Q: The target is thioredoxin, and the starting design is a 92-residue minibinder.

Target: MGKYLNATDQNFKSEILDSDKVALVDFWAAWCGPCVMLGPTIEELAADYEGKAVIAKVNVDENPNTAAQYGIRSIPTMLIFKNGEVVDQMVGAMPKNMIAEKIDAQLA

Starting design: SPFEGVGKLLANYFGRPDGSRVVEFAAFNRDGELAAAVAFVLSRDEEERLRQLEEAREFVERAVRAAERKGEYELAEEIRRTYEEAIREVLQ

The two are predicted to dock like this:
């Protein structure tokens, strides 16, 4: 069973930006139907990428500073980080294989 | 594109207790599987709200174009109408 990282305003820098791994970060909220639908996909990705990439979620209601910093306009939005910088963005829930392709593109 | 097999667009819109308004769009393939979905909490700032509405329009247009590429013009129009109704309702 894969466990995603719960990223927050307090740990985002150390866990995501300072990481030596590619990170996928899913911005979500509990009231968001599409975000809830994406949840199982994120858990599967966390299992698939254990040791290969960081898979994380940021709750935007609980972590407004991080959401604001990256200009999150709609949810879910997934950002891919590499070497402390955003290198890709996916707006909206989508199938696992499409998300995985974008992660893999950054691991190459 | 996640929209290649699109068969339906659903919209949901509602108010939150703090007075903010939410619109959600979900595109489903013909087999009933989710193709793509997104939600917006509409900003009270007019300029940001317009950017959100543009993003919502682009999301829906991807579904419309996928239907049109397959010659499914009645589906494309239904998708467009679903979008237009949802935006009209959430902006009232």
């Amino acid at each position: 069973m894969g466990k995603y990282l719960n990223a927050t305003d307090q740990n985002f820098k150390s866990e995501i930006l300072d990481s030596d791994k590619v990170a996928l970060v899913d911005f979500w909220a509990a009231w968001c139907g599409p975000c809830v639908m994406l949840g199982p996909t994120i858990e599967e990705l966390a299992a698939d990428y254990e040791g290969k990439a960081v898979i994380a979620k940021v709750n935007v209601d609980e972590n407004p500073n991080t959401a604001a910093q990256y200009g999150i306009r709609s949810i879910p939005t997934m950002l891919i980080f590499k070497n402390g910088e955003v290198v890709d963005q996916m707006v909206g829930a989508m199938p696992k294989n499409m998300i995985a392709e974008k992660i893999d593109a950054q691991l190459a | 594109s996640p929209f290649e097999g699109v068969g339906k667009l659903l919209a949901n819109y509602f108010g939150r207790p703090d007075g903010s308004r939410v619109v959600e769009f979900a595109a489903f393939n013909r087999d009933g599987e989710l193709a793509a979905a997104v939600a917006f909490v509409l900003s009270r700032d007019e300029e940001e709200r317009l950017r959100q509405l543009e993003e919502a329009r682009e999301f829906v247009e991807r579904a419309v174009r996928a239907a049109e590429r397959k010659g499914e013009y009645e589906l494309a129009e239904e998708i467009r109408r679903t979008y237009e109704e949802a935006i009209r309702e959430v902006l009232q």

How does the design sit on the target?

A: All structures and binding effects described here are computed, not measured. The binder's third strand lies against target loops, with backbone hydrogen bonds from its Ala37 and Ala39 to target Ala93 and Ile75, respectively. Side chains from its strands meet target Trp31, Pro34 and Met37, while its helix faces target Arg73.

Q: What does A36L, on the third strand, do?

A: The design ranks far better. Alanine only grazes target Ala93, whereas leucine reaches target Gly92 and Met94, and binder Leu34 now settles against target Ala93. The larger side chain probably buries more nonpolar surface. The edit is kept.

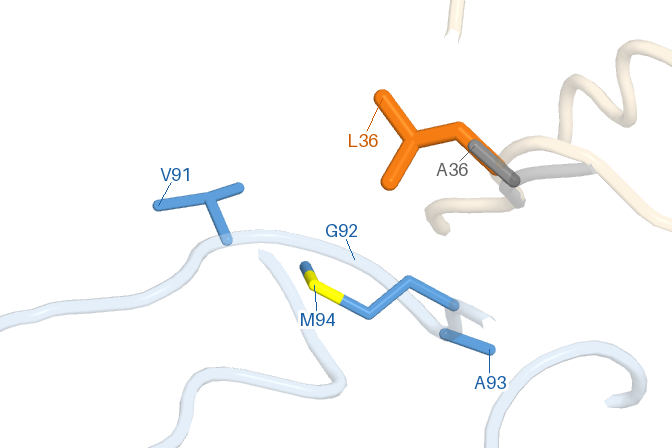
A36L beside target Val91, Gly92, Ala93 and Met94, with the old side chain gray, the new one orange and target residues blue. In every panel, a dashed line is a polar contact in that particular model; the text goes by what most predictions agree on, which may be fewer bonds.

Q: And R16K, on the first strand?

A: It ranks about level with the best design so far, and Arg16 stays. Both side chains lie against target Trp31 and form a salt bridge with target Asp61, so either long, positive residue seems to serve.

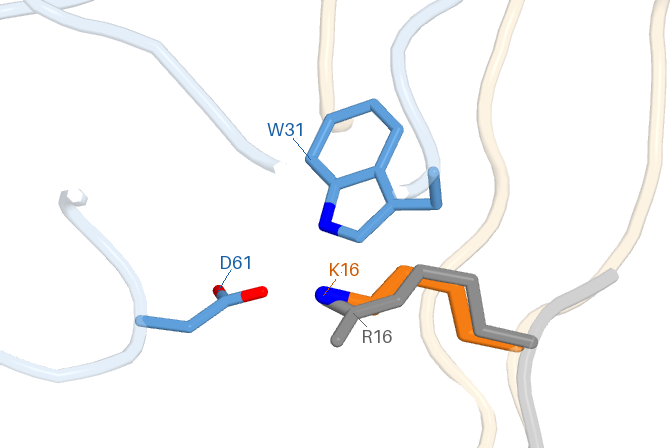
R16K with target Trp31 and Asp61.

Q: How does E55Q fare in the helix?

A: It gives a poorer predicted binder, so Glu55 remains. A salt bridge to target Arg73 gives way to a hydrogen bond with target Ser74, which apparently cannot make up for the lost charge pairing.

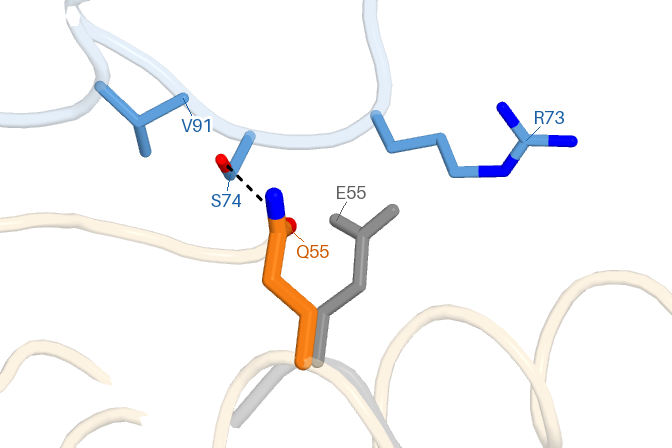
E55Q with target Arg73, Ser74 and Val91.

Q: What about Q52M, a helical turn away?

A: This design is expected to be a stronger binder, and Met52 joins Leu36 in the best design so far. Methionine gives up glutamine's hydrogen bond to the backbone of target Arg73 but still rests against that residue, perhaps suiting its hydrocarbon stem better. The gain comes although binder Val38 and Glu48 ease away from target Gly92 and Arg73, respectively.

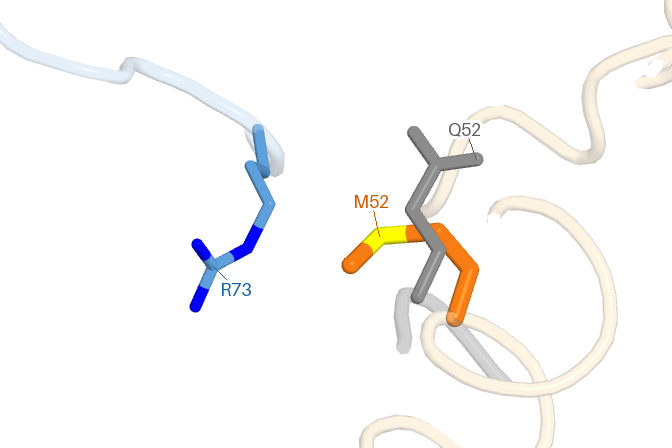
Q52M with target Arg73.

Q: What comes of F14Y, on the first strand?

A: It ranks worse and is dropped. Either ring meets target Trp31, and tyrosine adds a hydrogen bond to that residue's backbone. The contacts don't explain the loss, though stripping water from the hydroxyl may cost more than the bond returns.

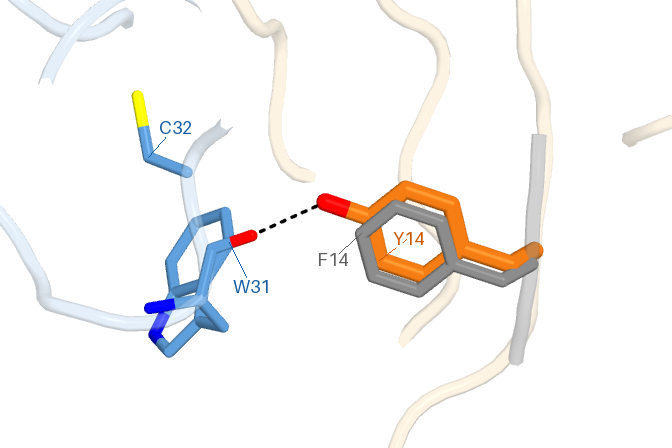
F14Y with target Trp31 and Cys32.

Q: And shortening a helix side chain with E48D?

A: Predicted binding is essentially unchanged, and Glu48 stays. Neither acid keeps a steady hold on the target in this design, which may be why length matters little.

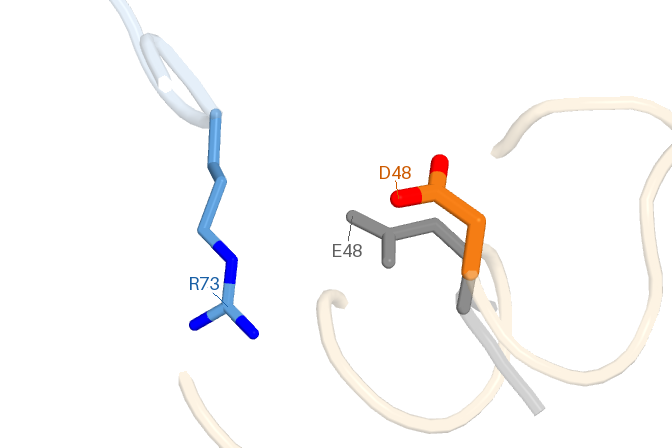
E48D with target Arg73.

Q: Back on the first strand, what does R16H do?

A: The design is less likely to bind, by the model. Histidine preserves the contact with target Trp31 but loses the salt bridge to target Asp61. Since lysine keeps both, reach and positive charge appear to matter. Arg16 is retained.

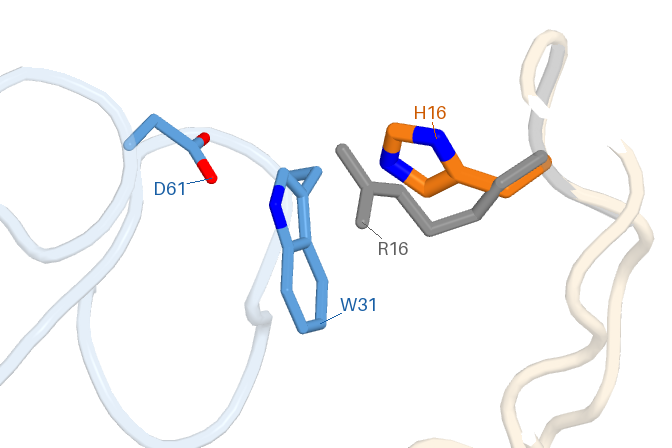
R16H with target Trp31 and Asp61.

Q: How about L34P, in the loop before the third strand?

A: That step ranks far worse and is discarded. Leucine touches target Met37 and Ala93, while proline keeps only the methionine. Its rigid ring may also distort the entry to the strand. Added contacts from binder Val38 and Glu55 do not compensate.

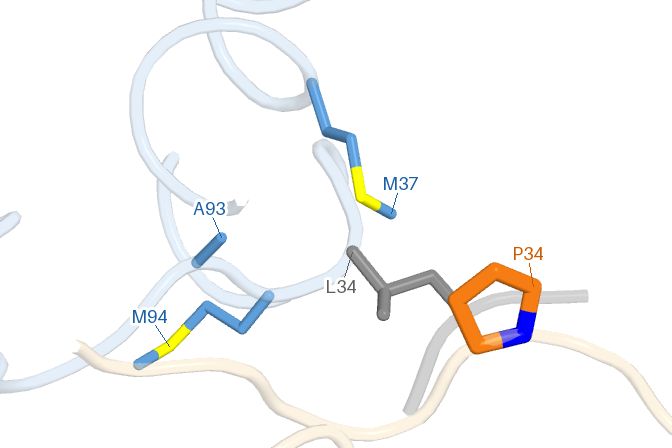
L34P with target Met37, Ala93 and Met94.

Q: What happens with V38Y, midway along that strand?

A: A much weaker binder is expected, so Val38 stays. Valine lightly brushes target Pro34, Ser74, Ile75, Pro76, Val91 and Gly92. Tyrosine presses on target Ser74, and binder Arg51 and Met52 lose their packing against target Arg73. The ring may be wedging the surfaces apart.

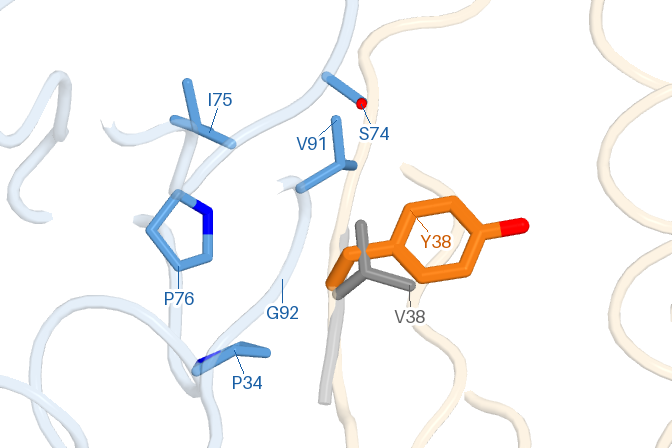
V38Y with target Pro34, Ser74, Ile75, Pro76, Val91 and Gly92.

Q: And next door, A39F?

A: It ranks far worse and is not kept. Alanine fits against target Pro34 while its backbone bonds to target Ile75. The variant cannot be placed reliably on the target, so lack of room for the ring is only a plausible explanation.

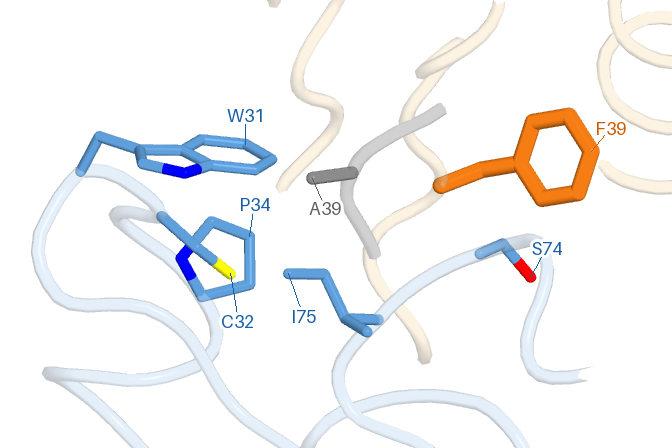
A39F laid onto the earlier design's pose, with target Trp31, Cys32, Pro34, Ser74 and Ile75.

Q: What does A37S do on the same strand?

A: It makes a far poorer predicted binder, and alanine stays. Serine retains both the contact with target Pro34 and the backbone bond to target Ala93. Elsewhere, binder Val38 gains packing and Arg51 loses it, which hardly explains so large a drop. Possibly the hydroxyl is ill suited to a snug, nonpolar spot.

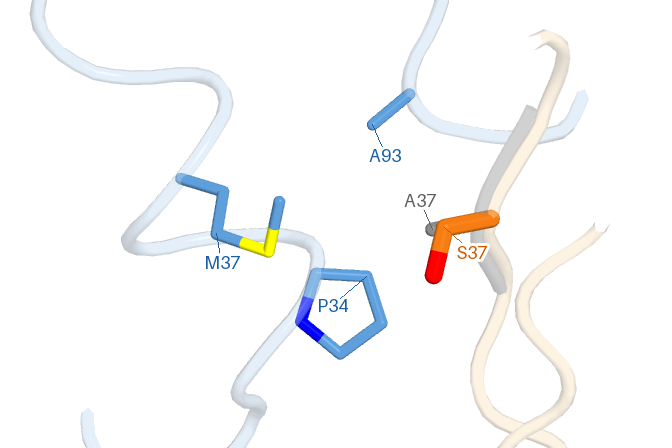
A37S with target Pro34, Met37 and Ala93.

Q: Returning to the loop, how does L34Y do?

A: By the model, it is less likely to bind, so Leu34 remains. Tyrosine keeps leucine's contacts with target Met37 and Ala93, and both touches target Met94 and hydrogen-bonds to its backbone. Binder Arg51 slips off target Arg73, but the contacts offer no clear cause for the decline.

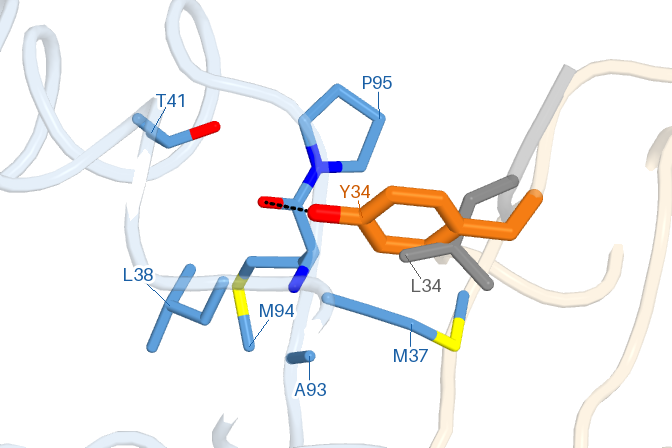
L34Y with target Met37, Leu38, Thr41, Ala93, Met94 and Pro95.

Q: And F40Y, on the third strand?

A: The design ranks far worse, and the edit is set aside. Both rings rest on target Ser74. Around target Arg73, binder Glu55 gains packing and Arg51 loses it, so the hydroxyl may disturb that corner, though the size of the loss is unexplained.

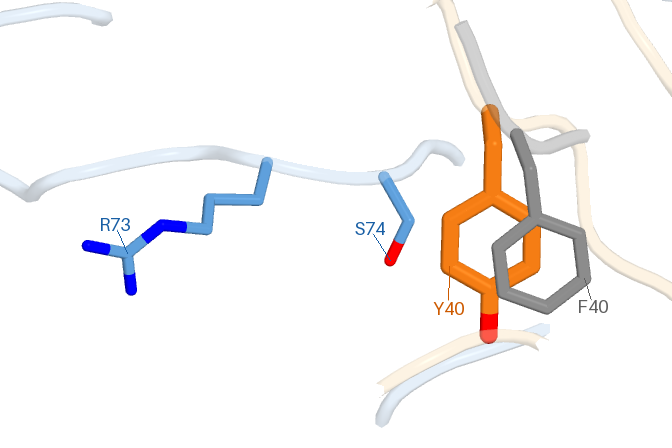
F40Y with target Arg73 and Ser74.

Q: What about A35W, where that strand begins?

A: This variant is expected to be a far weaker binder and is dropped. Alanine just skims target Ala93, Met94 and Pro95. With tryptophan, no trustworthy arrangement of the complex emerges, perhaps because its broad, rigid ring is hard to accommodate.

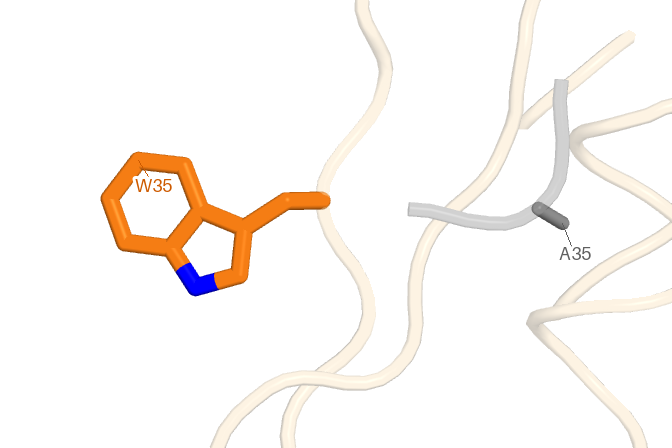
A35W laid onto the earlier design's pose, with no target residue near enough to draw.

Q: How does the neighbouring edit L36E turn out?

A: It is much less likely to bind, by the model, so Leu36 stays. Glutamate still meets target Gly92 but loses target Met94. Together with the alanine result, this suggests that nonpolar contact with the methionine is what makes leucine valuable.

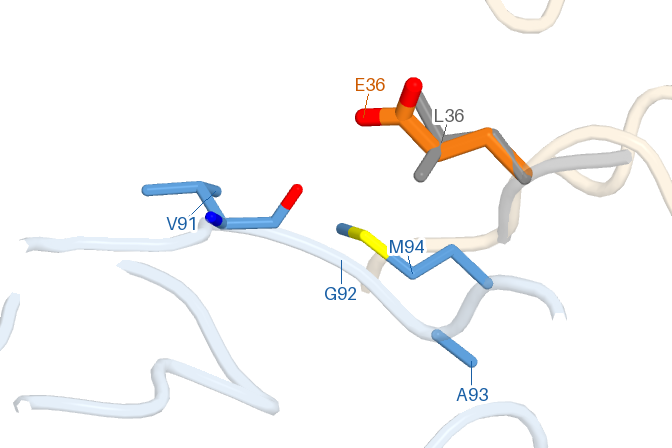
L36E with target Val91, Gly92, Ala93 and Met94.

Q: And F14V, on the first strand?

A: The result is a far poorer predicted binder, and Phe14 is retained. Valine seems too short to hold phenylalanine's contact with target Trp31, and binder Leu34 also comes away from target Ala93. New packing by binder Val38 and Glu55 does not offset this.

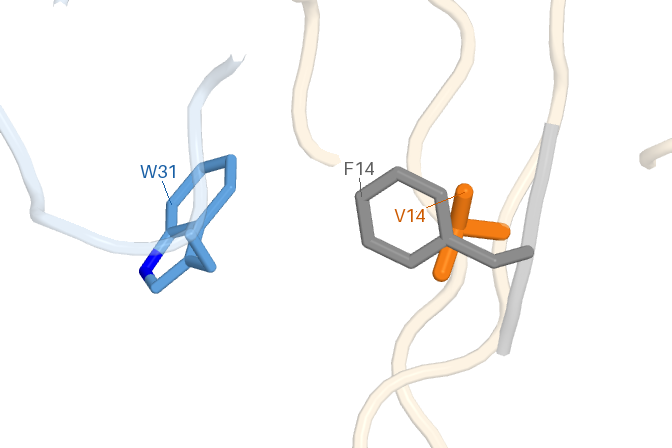
F14V with target Trp31.

Q: What does A35L do at the start of the third strand?

A: It ranks better and is kept. Like alanine, leucine only brushes target Ala93, Met94 and Pro95, so the contacts don't account for the gain. It might steady the binder's own strand while being easier to fit than tryptophan.

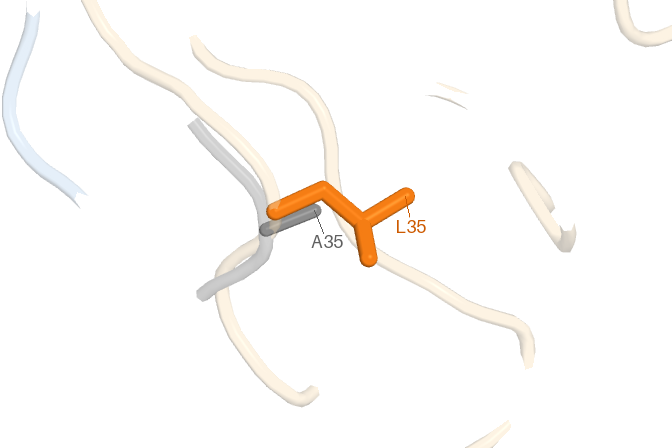
A35L, with no target residue near enough to draw.

Q: Which design is best overall?

A: The one carrying A35L, A36L and Q52M. It ranks far better than the start, and its interface is predicted with confidence.

Final design: SPFEGVGKLLANYFGRPDGSRVVEFAAFNRDGELLLAVAFVLSRDEEERLRMLEEAREFVERAVRAAERKGEYELAEEIRRTYEEAIREVLQ

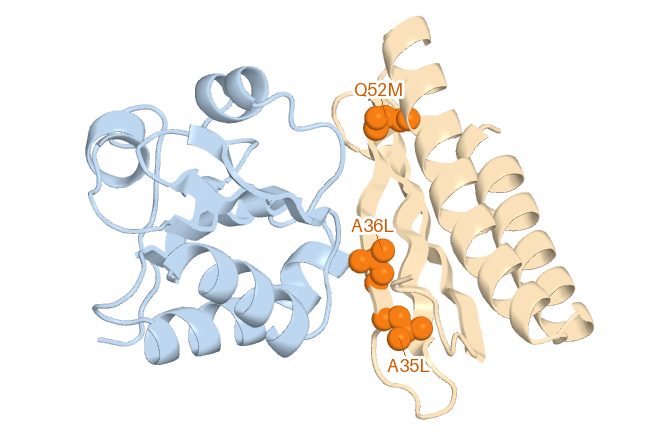
The final complex, with the target pale blue, the binder pale orange and the side chains changed by A35L, A36L and Q52M as orange spheres.

Q: So what does this target want from a binder?

A: The predictions favor a strand whose backbone bonds to target Ile75 and Ala93, with alanines at binder positions 37 and 39 against target Pro34 and a compact valine between them. Nonpolar bulk pays off at binder Leu36, against target Gly92 and Met94. Leucine is also preferred at binder position 34, against target Met37, and less explicably at 35.

Around target Trp31 and Asp61, they favor binder Phe14 and a long, positive residue at 16. Around target Arg73 and Ser74, they favor binder Phe40, Met52 and a negative charge at 55, while either acid serves at 48.

On the binder, they argue against aromatic bulk at 35, 38 and 39, proline or tyrosine at 34, an acid at 36, a short side chain at 14, and added hydroxyls at 14, 37 and 40, even where a new hydrogen bond forms.